Side-chain changes in a minibinder against beta-lactamase HcpA

Target, beta-lactamase HcpA: MYRTGKGIKQDDFKAVKFYQKACDLKSGSGCFNLGIMYRTGKGIKQDDFKAVKFYQKACDLKSGSGCVNLGFMYELARALNKMILKQ

Starting binder: HNTRAEKREVRRLKRRARRTLRRAERAVKKLRRAFDKRNIPSGLVLKTYKYIEKKVKNITDDTPVEKARQVLDNVEDMLQVLQEAIAKVEAA

This is the structural model for those sequences.
Amino acid sequence: MYRTGKGIKQDDFKAVKFYQKACDLKSGSGCFNLGIMYRTGKGIKQDDFKAVKFYQKACDLKSGSGCVNLGFMYELARALNKMILKQ
Amino acid sequence: HNTRAEKREVRRLKRRARRTLRRAERAVKKLRRAFDKRNIPSGLVLKTYKYIEKKVKNITDDTPVEKARQVLDNVEDMLQVLQEAIAKVEAA
Repeated sequence: MYRTGKGIKQDDFKAVKFYQKACDLKSGSGCFNLGIMYRTGKGIKQDDFKAVKFYQKACDLKSGSGCVNLGFMYELARALNKMILKQ
Repeated sequence: HNTRAEKREVRRLKRRARRTLRRAERAVKKLRRAFDKRNIPSGLVLKTYKYIEKKVKNITDDTPVEKARQVLDNVEDMLQVLQEAIAKVEAA
């Protein structure tokens, strides 16, 4: 898997830069979309910790998508832990 | 307002989003069946799927291309997360 920009599409790289600027300017949707880019590894190295951080920031900035994805990630983690422990 | 070329791209993105969404629906059903067998709540998984389904349905010919791409990225990520969860369930 590439990390140095090799194989990263130019559109994805530009999208990450745009979302970072929007998030810095307190756009909830900008923070949410940056979180998606970190979650998927499109245009930037995949990083679940940063994705959750930016989903949280998006939710705090009143992005419904940010709040929904944050809840989804937490419920799924809890459900998987319960599933594995009950085996 | 989108140009003719932009409308074609939005339609392409929506079609791909719809195909991915159908795969996500099957993944949601599979994962929730596994959780239901263990009496583990998973209502937010379904709610998240429904929320993203609505975003895909709301794509129109005049939706900005970048916004349609963001919706597609969201659907693709949801599917990947669901597939990773299924793999963990099957490995356990």

All structures and effects described here are computational predictions, and none has been confirmed by experiment.

1. Y51F with E66Q reduces predicted binding relative to the starting design, which remains the incumbent. Y51, in binder helix 2, hydrogen-bonds to target S65 and lies against G64, S65 and V68. Phenylalanine keeps much of the packing but lacks the hydroxyl, and the lost hydrogen bonding is the likely cost. Binder position 66 only grazes target Y19 in either form.

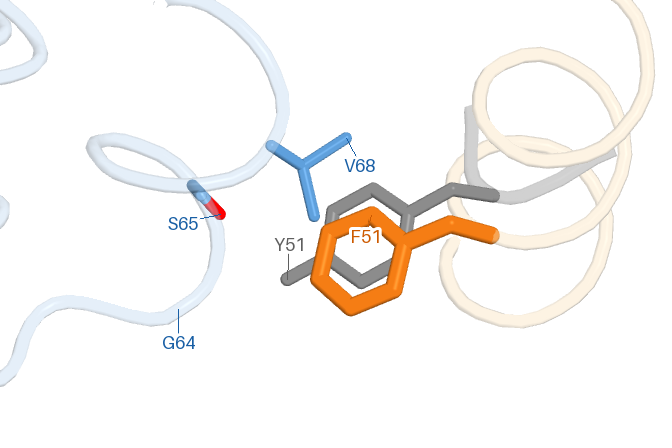
Y51F beside target G64, S65 and V68, with the old side chain gray, the new one orange and target residues blue. Here and below, any dashes link polar atoms that lie close in one sampled model; the description keeps to bonds found in a majority of the models.

2. The variant carrying A34L and D73I is computed to be unfavorable. D73, in binder helix 3, forms a salt bridge with target K42, whereas uncharged isoleucine merely brushes target I36. Binder K55 also loses its hydrogen bond to target S65, and position 34 stays marginal. The polar losses may contribute, but neither change is tested alone.

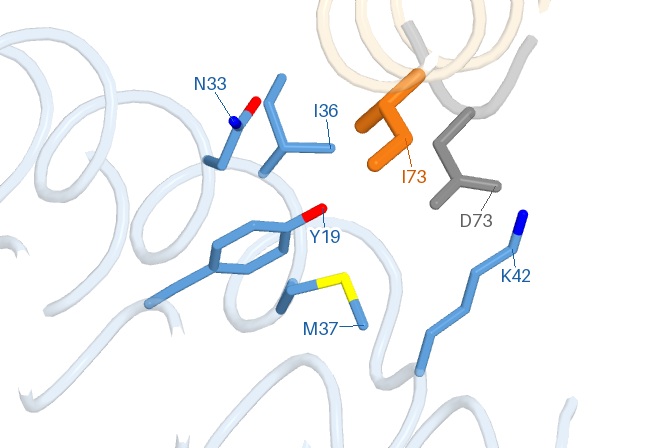
D73I with target N33, I36 and K42.

3. With Y51W and A85L, the design is expected to be a much weaker binder. No reliable bound arrangement emerges, so the new contacts cannot be described. In the incumbent, binder Y51 sits against target S65 and V68, and A85 against target L76 and L80. Either larger side chain could crowd its site.

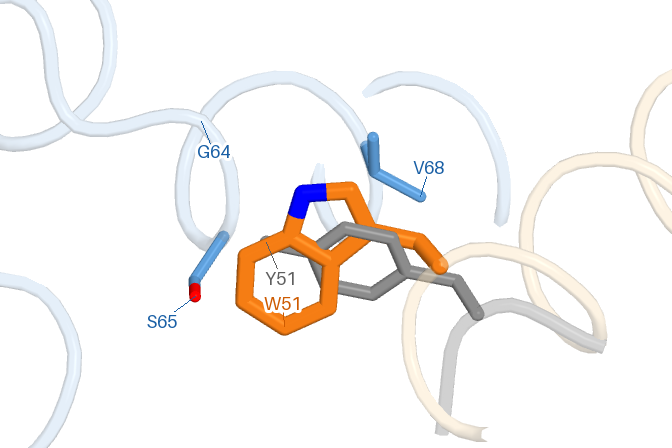
Y51W near target G64, S65 and V68.

4. Predicted binding is reduced by A34G with K88R. The binder shifts on the target, and R88 keeps no stable contact where K88 lay against target L80. Binder F35 leaves target L76, A79 and L80, a hydrophobic loss that a new salt bridge from binder K47 to target E75 apparently cannot offset. Glycine may also loosen helix 1 next to F35.

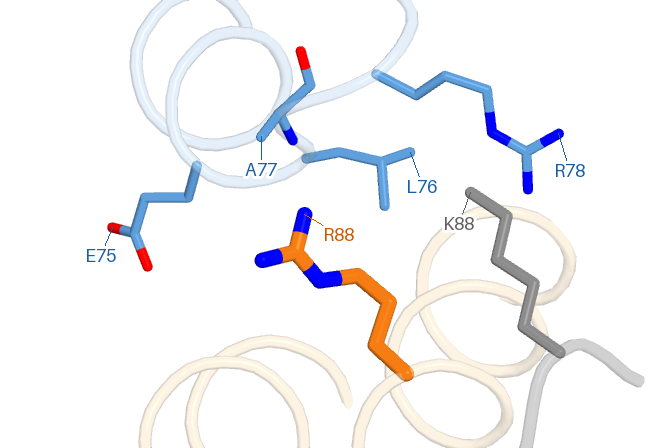
K88R near target E75, L76, A77 and R78, with the old binder laid onto the new pose.

5. R38Q with Q70E improves predicted binding, and this variant becomes the incumbent. In binder helix 1, Q38 still rests on target M83 and adds a backbone hydrogen bond to target K86; removing a positive charge near that lysine may help. In helix 3, E70 keeps the hydrogen bond to target N33, gives up target Y19 and packs against target F32. The gain cannot be assigned to either change.

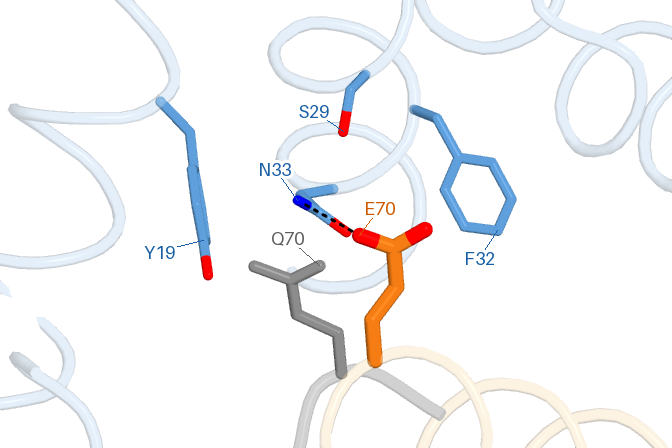
Q70E among target Y19, S29, F32 and N33.

6. N74Q alone is computed to be favorable and is carried forward. Like asparagine, glutamine at this helix 3 position lies against target F32 and hydrogen-bonds to N69, but its extra methylene lets it reach target S65 too. That reach probably explains the gain, which comes despite loss of the salt bridge between binder D73 and target K42.

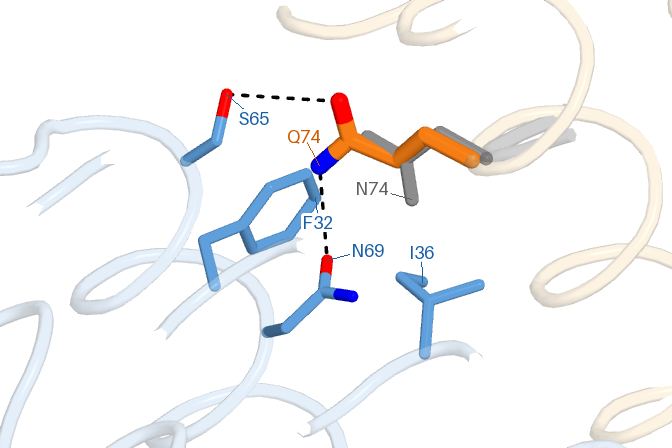
N74Q with target F32, I36, S65 and N69.

7. Combining L44W, I52S, E84T and V89A sharply reduces predicted binding. Binder L44 fits against target G71 and E75, with a backbone hydrogen bond to the latter; tryptophan loses that bond and spreads over F72, E75, L76 and A79. Binder V45 and T48 lose contacts with target F72, E75 and V68, suggesting that the bulky ring displaces helix 2. E84T also removes a salt bridge to target R39, while positions 52 and 89 change little in their contacts.

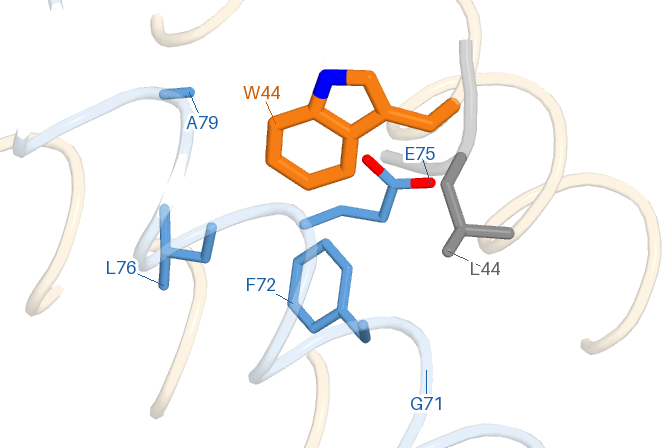
L44W beside target G71, F72, E75, L76 and A79.

8. I40Y with L82M is expected to give a weaker binder. I40, in the binder loop between helices 1 and 2, nestles against target A79, K82 and M83. Tyrosine hydrogen-bonds to target E75 but leaves M83, and backbone bonds from binder Q38 and L44 disappear. Since binder M82 keeps the contact with target F72, a disturbed loop is the likelier explanation.

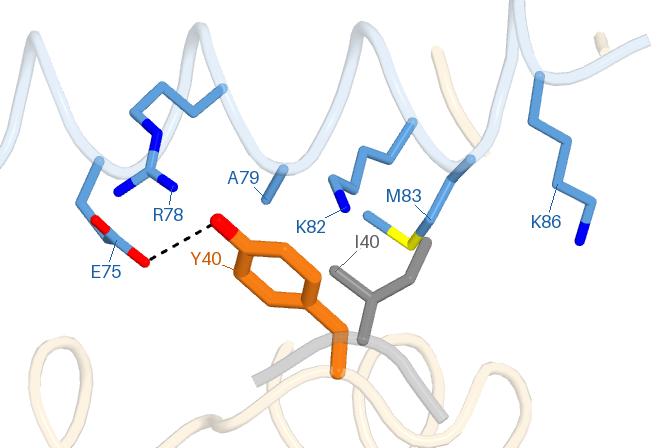
I40Y with target E75, A79, K82 and M83.

9. A34F, Q38Y, I52Q and A92N together are computed to be strongly unfavorable. Binder Y38 gains contacts with target K86 and Q87, but N92 largely withdraws from Q87, and F34 and Q52 offer almost nothing. Farther away, binder E70 loses target S29 and F32, and Q74 loses its hydrogen bond to target N69. These distant losses may outweigh the local gain.

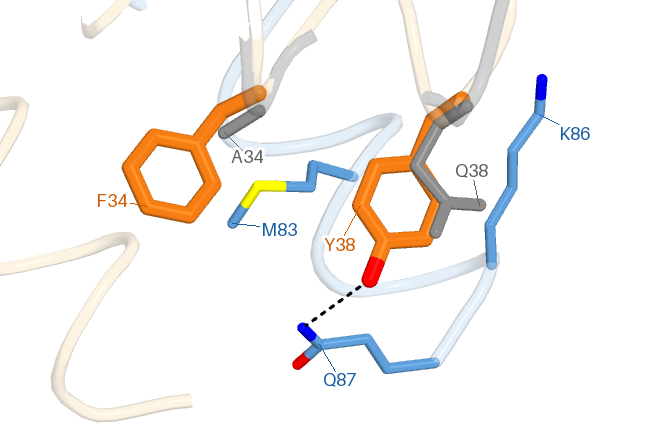
Q38Y and A34F near target M83, K86 and Q87.

10. Predicted binding is essentially unchanged by I52Y, which is not retained. Isoleucine in binder helix 2 scarcely reaches target N69, whereas tyrosine packs against it and forms a hydrogen bond. Binder E70 meanwhile loses contacts with target S29, F32 and N33, so gains and losses may cancel.

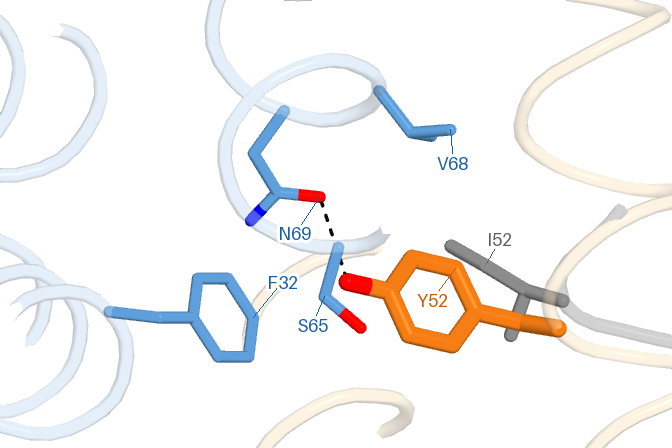
I52Y with target F32, S65, V68 and N69.

11. L44I with D77M is computed to be about neutral, and the incumbent stands. Binder M77 covers target I36, R39 and T40 as aspartate did, without the salt bridge to R39, suggesting that this charge pair is dispensable. Binder I44 adds packing on target F72, but loses its backbone bond to E75, and V45 and T48 shed contacts nearby.

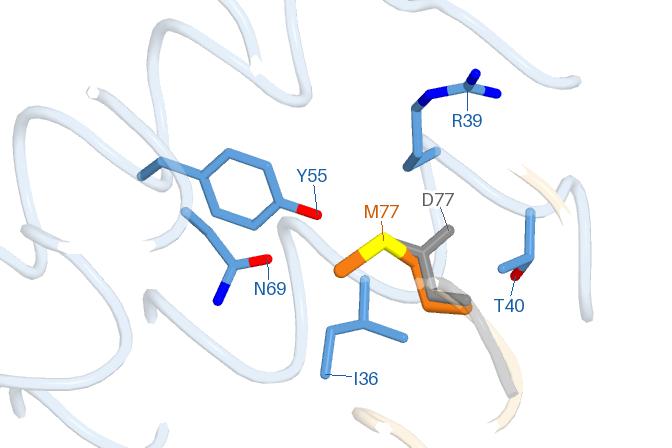
D77M beside target I36, R39 and T40.

12. A92V makes no appreciable difference to predicted binding and is set aside. The binder's last residue rests on target Q87 as either alanine or valine, and the extra methyl groups find no new partner.

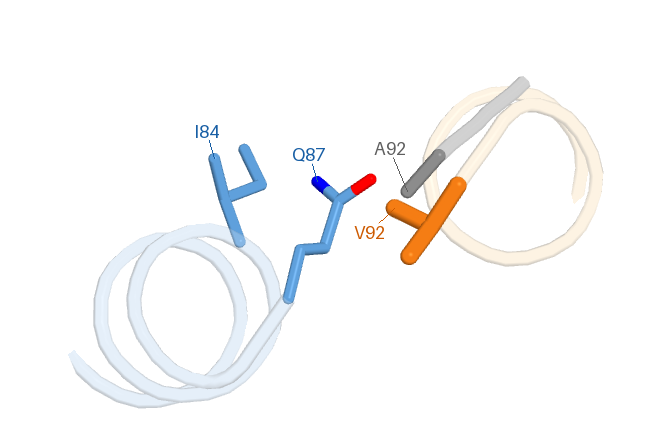
A92V near target I84 and Q87.

13. The variant with Q74K and K88F is expected to be a far weaker binder, and it cannot be placed on the target with confidence. Lysine may introduce an unpaired charge beside target F32, where glutamine bonded to S65 and N69. Phenylalanine might also fit poorly against target L80, but without a dependable structure both ideas are conjecture.

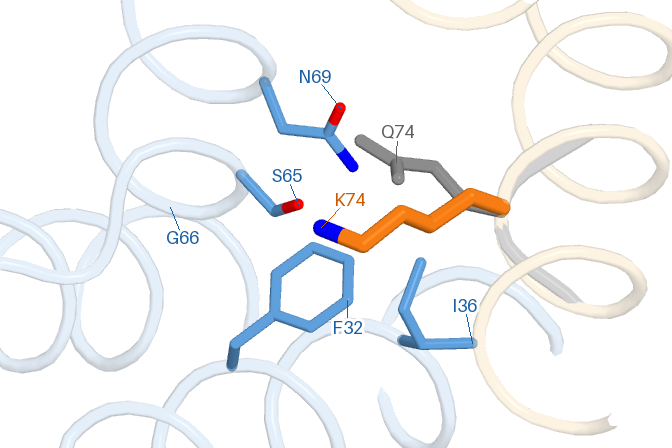
Q74K near target F32, S65 and N69, with the variant laid onto the earlier design's pose.

14. Restoring the original residues through E70Q and Q74N reduces predicted binding. Binder Q70 trades target S29 and F32 for Y19, and the shorter N74 no longer reaches target S65, consistent with variant 6. The salt bridge from binder D73 to target K42 returns, evidently without making up the difference.

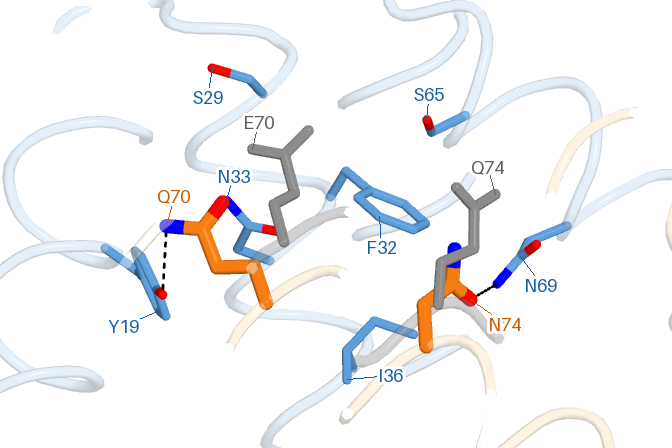
E70Q and Q74N with target Y19, S29, F32, N33, S65 and N69.

15. E25K, I52Y, Q74V and D77S together improve predicted binding, giving a new incumbent. Binder V74 abandons the hydrogen bonds to target S65 and N69 and sits on the hydrophobic F32 and I36, while binder Y52 packs against S65 and N69 and bonds to N69. S77 touches only target I36, without the R39 salt bridge, and K25 makes no lasting contact. Because I52Y alone was neutral, the tyrosine may pay off only once position 74 vacates the polar site, though no variant isolates this.

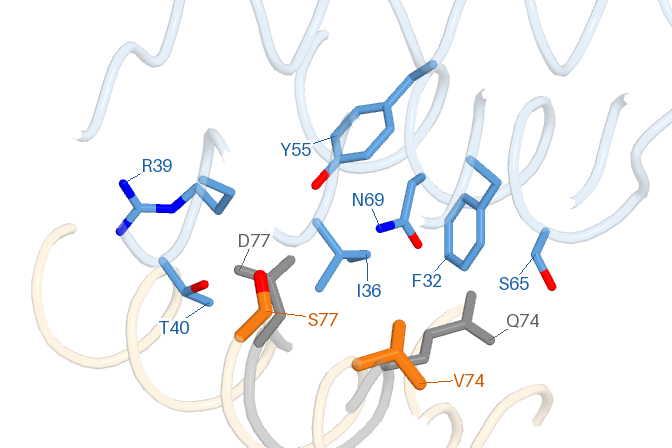
D77S and Q74V with target F32, I36, R39, T40, S65 and N69.

16. With S42A, predicted binding stays about level, and the change is not kept. This binder loop residue skims target E75 as serine, and E75 and A79 as alanine, so its hydroxyl appears to matter little.

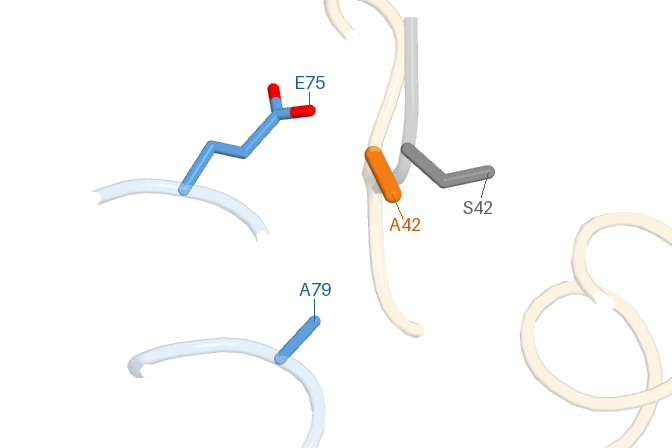
S42A near target E75 and A79.

17. A34L, Y51V, V81Y and A92E are jointly computed to be highly unfavorable. Binder V51 loses the hydrogen bonding to target S65 and most contact with V68, and neighboring Y52 stops packing against target N69. Binder Y81 adds target L76 to the R39, F72 and M73 contacts of valine, but may crowd them. Contacts at binder positions 34 and 92 persist. Losing Y51 is a plausible cause, as in variants 1 and 3.

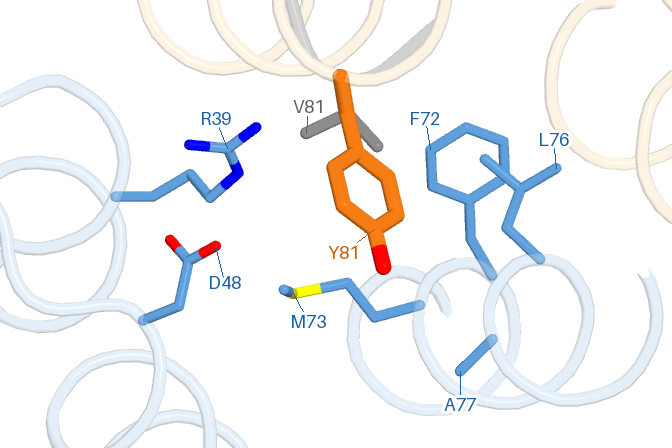
V81Y among target R39, F72, M73 and L76.

The best design is variant 15, which differs from the start by E25K, R38Q, I52Y, Q70E, N74V and D77S. Its interface is modelled with confidence, and it is expected to be a much stronger binder than the starting design.

Final binder: HNTRAEKREVRRLKRRARRTLRRAKRAVKKLRRAFDKQNIPSGLVLKTYKYYEKKVKNITDDTPVEKAREVLDVVESMLQVLQEAIAKVEAA

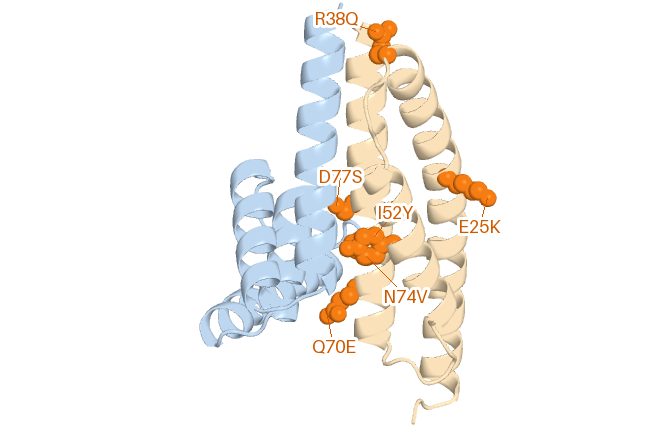
The final complex, with the target pale blue, the binder pale orange and side chains that differ from the start as orange spheres.

The predictions favor hydrophobic coverage of the target surface running from V68 to M83. Binder F35, I40, A85 and V89 cover the stretch from L76 to M83, while V45, T48, M78, V81 and L82 surround target F72. The backbone of binder residues 43 to 45 hydrogen-bonds to target E75, and that of Q38 to target K86.

At target S65 and N69, the models favor side chains that both pack and hydrogen-bond: tyrosine at binder position 51, and either glutamine at 74 or tyrosine at 52 paired with valine at 74, which covers target F32 and I36. Binder E70 supplies hydrogen bonds to target Y19 and N33. Binder D73 and E76 pair with target K42, and E84 with R39, although the salt bridges from positions 73 and 77 can be lost without a net predicted penalty. Positions 42 and 92 tolerate small substitutions.

The predictions argue against replacing binder Y51, placing large aromatics at 40, 44 or 81, enlarging A85, putting lysine at 74 or altering K88. Each of these appears only alongside other changes, so the individual cautions are inferences.